# A nanobody against an Anaeromyxobacter response regulator receiver protein

The target was a response regulator receiver protein from Anaeromyxobacter, possibly a single domain of it. Its site combined helices and loops, with hydrophobic side chains set among charged ones.

Target sequence: MPLLVSVRDLVFRSKIHAAAERLGVTVRFAPRGARLSDAARELGQGTVIADLSEPGVLDEVRAARQAGLPVRVIGFLGHVEVELAGAARAAGVDEVISRGQFVQRLDGLLTEHAG

Starting nanobody: EVQLLESGGGEVQPGGSLRLSCAASGFTIKDYEMSWYRQAPGKQREWVSTIDFHDIIWYAESVKGRFTISRDNAKNTLYLQMSSLRAEDTAVYYCAAGSFGGDDSSSGDPDGEDYWGQGTLVTVKP

A model of the two together, with the target as the first chain:
């Protein structure tokens, strides 16, 4: 199943890329300027990793849901963003985890969701 | 000195075609995510298309099927072939180059791009 990374943070993009190369898995990176909903439409089906701290990202998740895109969305956020976690689930994010959990689970997420 | 220089803009009738070029100097476009953006009067700049350093190509939904991004690494030039142009495509089109990642997430640019061109105006008549 394809895995799309929709993350603009340069350090996180580098970390995910390095992990994917080390593990020998294929990951697609949405261009940093691209809307999540446009990139998810190109994916078709699969898993999207999203940085929930990005402006407008929840609106993009809602757009993907309104379009009926068959994607699983795993979003990460900072540990003090409790209200954002609730909003993210309401927008249709399937799994909300902390940035620390994301880093700890990165290799597992890549091997589980990337083809 | 890094420069991106767009050209090929102009006036065109609805349904017409234009080809934009972006000549790069001071760096090698093969090593960057190369993108086109546009900004219509009174609107925020919006992303249009990207070709990455693995030649994976992405389009905004609004231009998909009508625009084609490509590059010529030997000429260090990025292209945007635009066809079936509509009034809503009227905008200043910008070429941009961005690094894939980094050791530092800081950037003064809202879209995270390292370099921008000056832009070229495309006007599609009503």
């Amino acid at each position: 199943m394809p895995l799309l990374v929709s993350v603009r943070d340069l350090v996180f993009r580098s970390k995910i890329h390095a992990a994917a190369e080390r593990l020998g898995v294929t990951v697609r990176f949405a261009p940093r300027g691209a809307r999540l909903s446009d990139a998810a439409r190109e994916l078709g089906q699969g898993t999207v990793i999203a940085d929930l701290s990005e402006p407008g990202v929840l609106d993009e998740v809602r757009a993907a849901r309104q379009a009926g895109l068959p994607v699983r969305v795993i979003g990460f956020l900072g540990h003090v963003e409790v209200e954002l976690a609730g909003a993210a689930r309401a927008a249709g994010v399937d799994e909300v985890i902390s940035r620390g959990q994301f880093v700890q689970r990165l290799d597992g997420l890549l091997t589980e969701h990337a083809g | 000195e890094v420069q991106l220089l767009e050209s090929g803009g102009g006036e065109v009738q609805p349904g017409g075609s234009l080809r934009l070029s972006c000549a790069a100097s001071g760096f090698t476009i093969k090593d960057y995510e190369m993108s086109w953006y546009r900004q219509a009067p009174g609107k925020q700049r919006e992303w249009v298309s990207t070709i990455d350093f693995h030649d994976i190509i992405w389009y905004a939904e609004s231009v998909k099927g009508r625009f084609t991004i490509s590059r010529d690494n030997a000429k260090n030039t990025l292209y945007l072939q635009m066809s079936s142009l509509r009034a809503e495509d009227t905008a200043v089109y910008y070429c941009a180059a961005g690094s894939f990642g980094g050791d530092d997430s800081s950037s003064g640019d809202p879209d995270g791009e390292d370099y921008w061109g000056q832009g070229t105006l495309v006007t599609v008549k009503p």

All structures and binding effects here were computed, and none was measured. Numbering is sequential along each chain and follows no antibody scheme.

Initially, the binder's CDR3 lay against the target helix around Leu10 to His17, while CDR2 and the framework covered the stretch from target Phe29 to Glu42. Each candidate was built on the best design so far, the template.

## CDR2 and the central CDR3 contacts

The first candidate carried I56F, at a CDR2 isoleucine with no lasting target contact. Under this substitution, the predicted interface became neither stronger nor weaker, and the template stayed. The new ring lay against target Arg28, while binder Tyr59 gained a backbone hydrogen bond to target Glu42 and binder Trp58 left target Ala30, apparently for no net benefit.

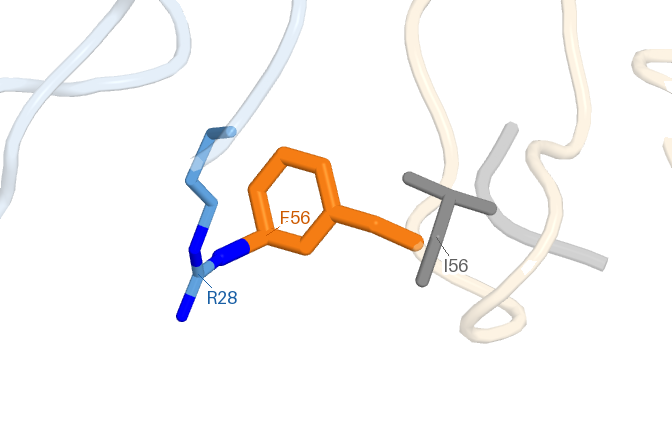
I56F beside target Arg28, with the old side chain gray, the new one orange and target residues blue. Throughout, dashed lines are the polar contacts of just the one model drawn; the text goes by what most predictions agree on, which may be fewer bonds.

In S99T/F100Y, binder Ser99 had grazed target Leu10 and Arg32, while binder Phe100 had nestled against target Arg13, His17 and Phe29, with a backbone hydrogen bond to that arginine. Introduced into the template, the pair produced a large loss in predicted binding and was dropped. No reliable pose emerged. An added hydroxyl may have suited the ring's niche poorly, although the threonine could also have been responsible.

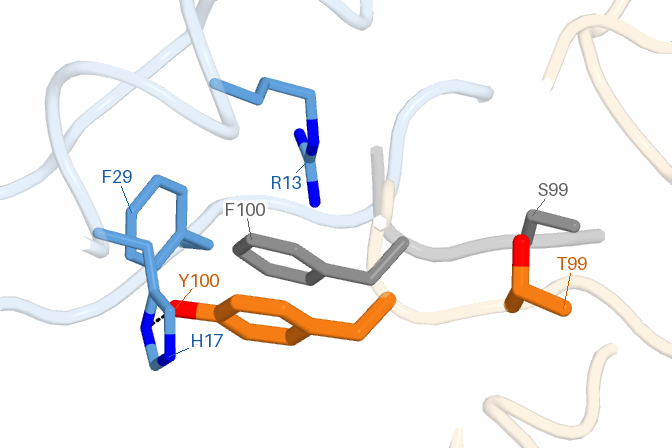
S99T/F100Y with target Arg13, His17 and Phe29.

G102I replaced a glycine whose backbone hydrogen-bonded to the target's Leu10 backbone and to target Ser14. With it in the binder, predicted affinity fell, so glycine stayed. The candidate could not be placed confidently; a branched side chain probably hindered such a close backbone approach.

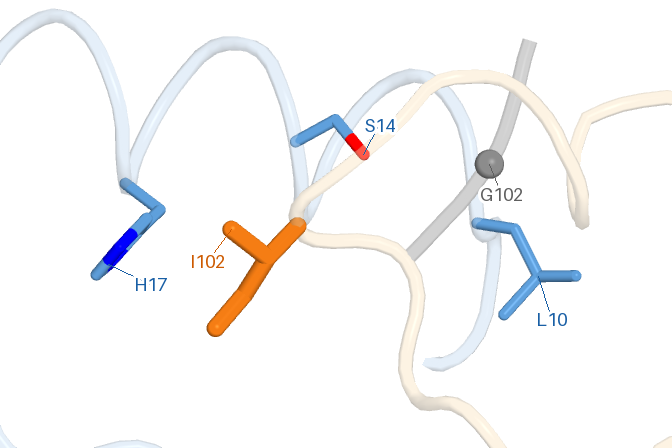
G102I overlaid on the template's pose, with target Leu10, Ser14 and His17.

G101M/S105Y altered binder Gly101, which brushed target Leu10 and Ser14, and binder Ser105, which brushed target Asp9, Leu10 and Val11. When the pair was introduced, modelled binding held steady, and it was not kept. Methionine reached target Arg13, His17 and Phe29, while tyrosine found no stable partner. The added packing may have been offset by the loss of backbone hydrogen bonds from binder Phe100 to target Arg13 and from binder Gly102 to target Leu10.

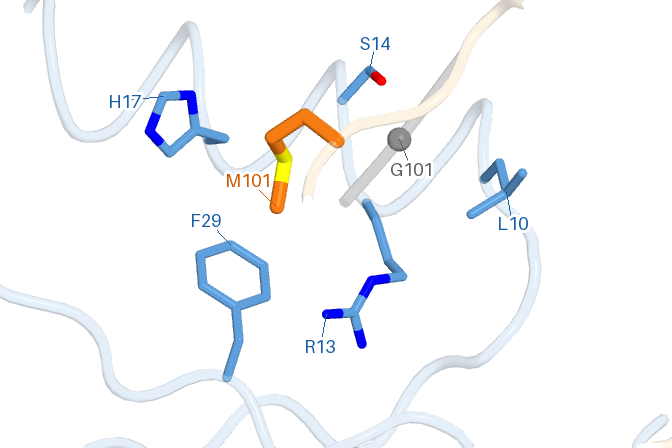
G101M among target Leu10, Arg13, Ser14, His17 and Phe29.

G101F changed that lightly engaged glycine alone. The candidate was predicted to match the template, which remained in place. The ring rested on target Ser14 and His17, but the same backbone bonds disappeared, again suggesting a trade of hydrogen bonding for packing.

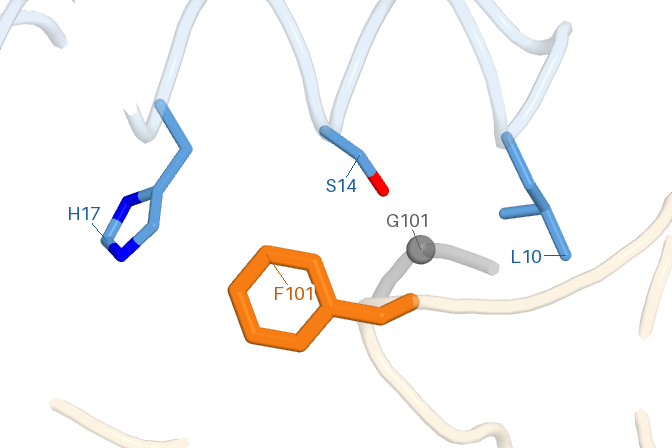
G101F with target Leu10, Ser14 and His17.

## The rim and the aromatic contacts

H54Q replaced a CDR2 histidine that had no persistent contact. Under this substitution, the predicted interface became much stronger, and the candidate took over as template. Glutamine only skimmed target Val27, while binder Phe53 settled against target His17. The benefit may have come through that neighbour, though the contacts hardly explained its size.

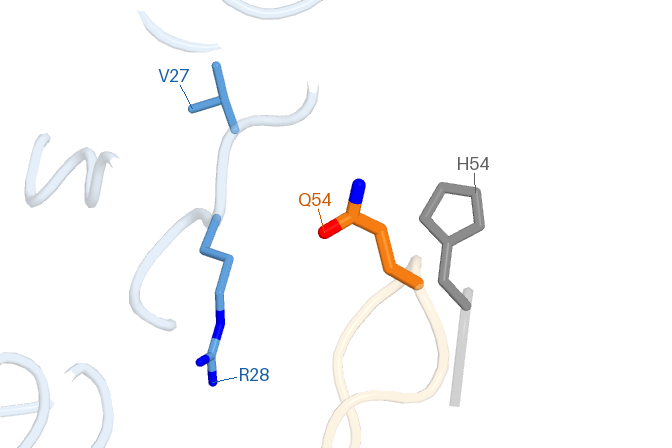
H54Q near target Val27 and Arg28.

K30S/G98A involved binder Lys30, a CDR1 residue with no steady partner, and binder Gly98, which grazed target Arg32. Added to the template, the pair produced a large predicted loss and was discarded. There was no dependable pose to interpret. A methyl group might have distorted the base of CDR3, but neither substitution was tested alone.

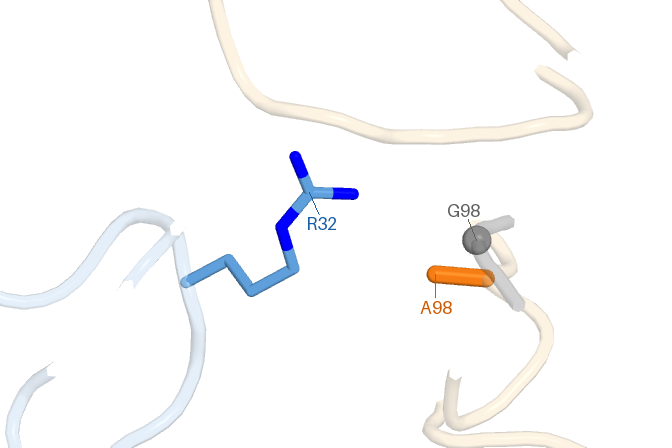
G98A beside target Arg32.

In W58Y/D104P, the tryptophan had spread across target Leu4, Arg28 through Pro31, Ala39 and Glu42, whereas the aspartate had brushed target Leu10 and Val11. With both substitutions in the binder, predicted affinity fell sharply, and the template stood. The pose was uncertain. Either the smaller ring or proline's restriction of the CDR3 backbone could have contributed.

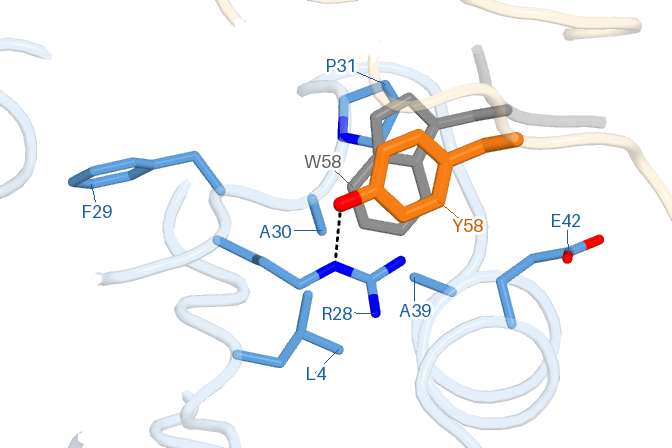
W58Y with target Leu4, Arg28 through Pro31, Ala39 and Glu42.

## CDR3 along the target helix

F100L/G102S changed the binder ring lying against target Arg13, His17 and Phe29, together with the glycine bonded to target Leu10 and Ser14. When the pair entered the template, computed binding declined steeply, and it was set aside. No trustworthy pose resulted, but the outcome fitted a preference for phenylalanine's flat surface and glycine's compactness.

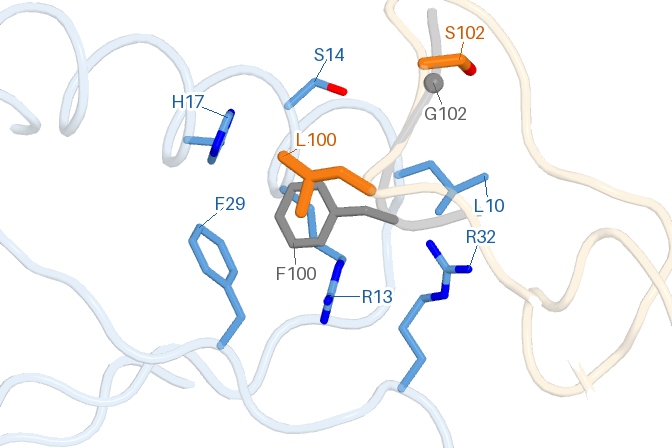
F100L/G102S with target Leu10, Arg13, Ser14, His17, Phe29 and Arg32.

S99R/D103I replaced a serine whose backbone now bonded to target Arg32 and an aspartate that skimmed target Val11. The candidate was predicted to outperform the template, and succeeded it. The new residues kept those contacts, and binder Ser105 gained a backbone-to-backbone hydrogen bond with target Leu10. The loop may have become better seated, though neither substitution could be credited separately.

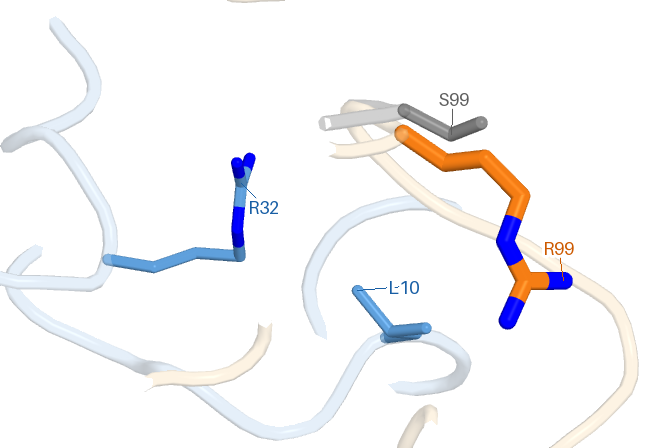
S99R with target Leu10 and Arg32.

Before G101Y/S105Y, binder Gly101 lightly touched target Leu10 and Ser14, and binder Ser105 hydrogen-bonded to target Asp9 and Leu10. Under these substitutions, the modelled interface became weaker, so neither was kept. Binder Tyr101 leaned on target His17 and binder Tyr105 on target Val11, while binder Gly102 lost its bond to target Leu10. S105Y had been tolerated in an earlier pair, but the serine now had hydrogen bonds to lose, which plausibly made the difference.

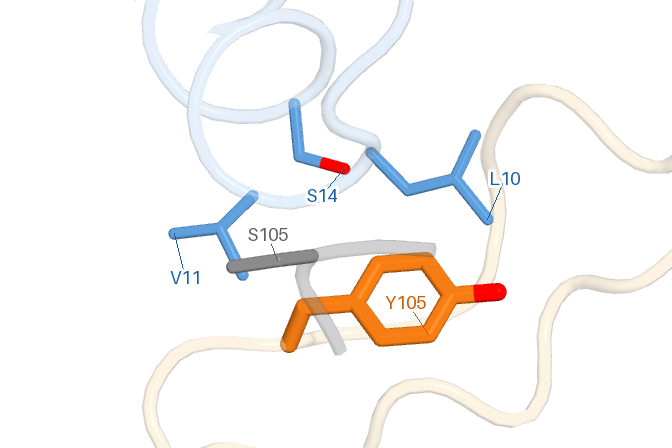
S105Y with target Leu10, Val11 and Ser14, the old binder overlaid on the new pose.

## The CDR2 face and the CDR3 loop

Y59E/S106W changed a tyrosine at the fringe of target Asp38 and Glu42, and a serine grazing target Leu10. Introduced into the template, the pair produced a loss in predicted binding and was rejected. Tryptophan made only the same glancing contact, while glutamate sat near target Glu42, where repulsion was likely. Binder Phe53 also lost its packing on target Phe29, and binder Arg99 and Ser105 lost hydrogen bonds to target Arg32 and Asp9, respectively.

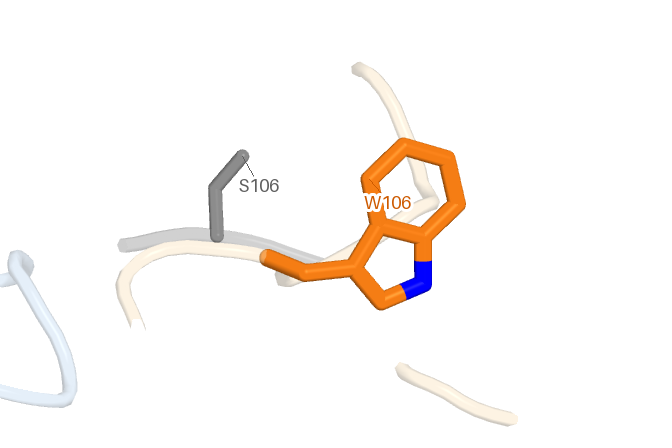
S106W, the old binder overlaid on the new pose, with no target residue near enough to draw.

I56F/W58Y replaced an isoleucine that by now touched target Arg28 and the tryptophan spanning target Leu4, Arg28 through Pro31, Ala39 and Glu42. With the pair in the binder, predicted affinity rose, giving a new template. Phenylalanine covered target Thr26 and Arg28; tyrosine hydrogen-bonded to that arginine and still lay against target Pro31, Ala39 and Glu42. Binder Trp47 reached target Asp38 and the binder's Gly98 backbone bonded to target Arg32, although binder Phe53 left target Phe29.

Aromatic rings suit arginine's flat guanidinium group, so the two may have cooperated. The result also cast suspicion on the proline in W58Y/D104P, albeit in a different template.

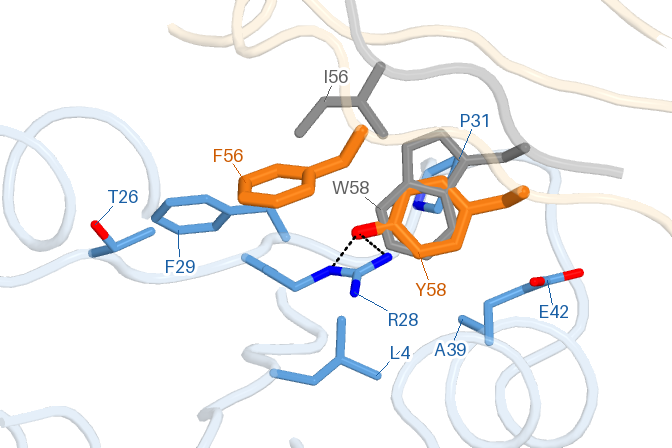
I56F/W58Y with target residues including Thr26, Arg28, Pro31 and Glu42.

I103H exchanged an isoleucine that only brushed target Val11. When it was introduced, predicted binding held steady, and isoleucine stayed. Histidine made the same faint contact, suggesting a tolerant position, although binder Trp47 slipped off target Asp38.

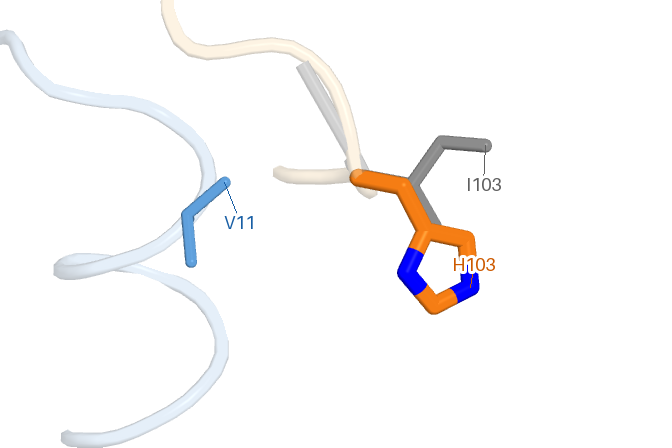
I103H beside target Val11.

R99D/F100L removed the arginine whose backbone bonded to target Arg32 and the ring against target Arg13, His17 and Phe29. The template was predicted to be by far the better binder, and was retained. Aspartate had no stable contact, and leucine reached only target Phe29. Binder Gly98 and Gly102 lost their bonds to target Arg32 and Leu10, and binder Trp47 left target Asp38. Every candidate lacking binder Phe100 had fared much worse, implicating the ring, though it was never changed alone.

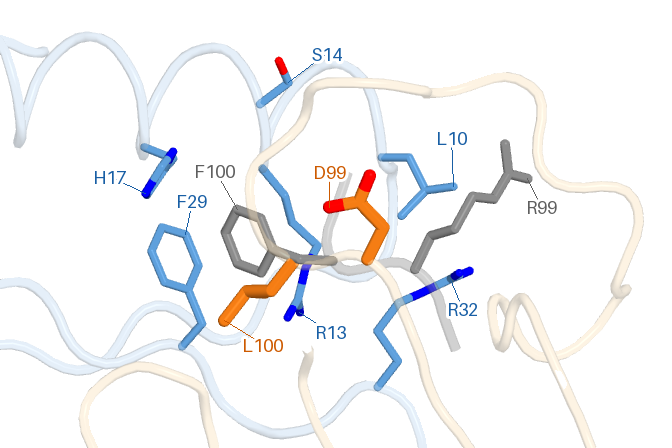
R99D/F100L with target Leu10, Arg13, Ser14, His17, Phe29 and Arg32.

Y58W/D104R replaced the tyrosine bonded to target Arg28 and an aspartate skimming target Leu10 and Val11. Under this pair, the computed interface became weaker, and the template stayed. Tryptophan regained target Leu4 and Phe29 without the hydrogen bond, and the new arginine remained peripheral. Binder Phe56 left target Thr26, and binder Trp47 and Glu61 drew away from target Asp38. A looser hold around target Arg28 was a plausible cause, but so was the charge reversal.

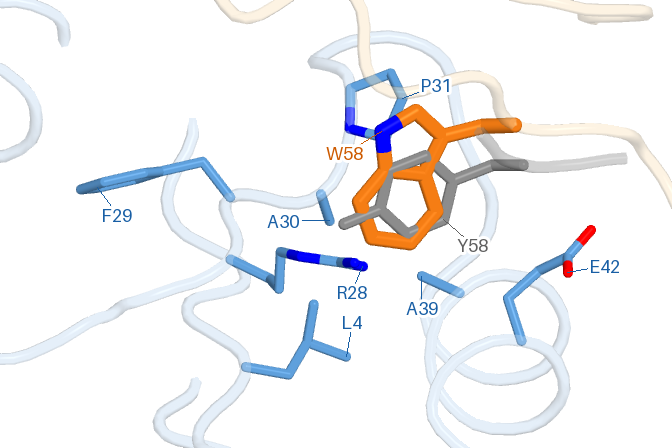
Y58W with target Leu4, Arg28 through Pro31, Ala39 and Glu42.

## The whole interface

The best design was the one formed by adding I56F/W58Y. It carried H54Q/I56F/W58Y/S99R/D103I in all, had a confidently modelled interface, and was predicted to bind far better than the start.

Final nanobody: EVQLLESGGGEVQPGGSLRLSCAASGFTIKDYEMSWYRQAPGKQREWVSTIDFQDFIYYAESVKGRFTISRDNAKNTLYLQMSSLRAEDTAVYYCAAGRFGGIDSSSGDPDGEDYWGQGTLVTVKP

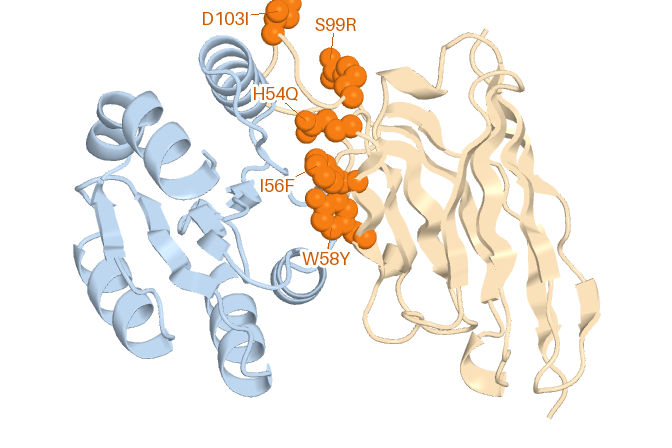
The final complex, with the target pale blue, the binder pale orange and side chains that differ from the start as orange spheres.

In the binder's CDR3, the predictions favored phenylalanine at 100 against target Arg13, His17 and Phe29, with glycine at 102 and serine at 105 bonding to the target's Leu10 backbone. Binder Gly98 and Arg99 held target Arg32 through their backbones, while position 103 accepted isoleucine or histidine. In CDR2, they favored glutamine at 54, which ultimately bonded to the target's Val27 backbone, and phenylalanine at 56 paired with tyrosine at 58 around target Arg28. Salt bridges from binder Glu33 to target Arg13 and Arg32, and from binder Lys64 to target Glu42, were present but untested.

Bulk at binder position 101 brought no predicted gain. The predictions disfavored replacing binder Gly102 and, on evidence from pairs only, changing binder Gly98 or Phe100, putting proline at 104, or placing an acid at 59 beside target Glu42.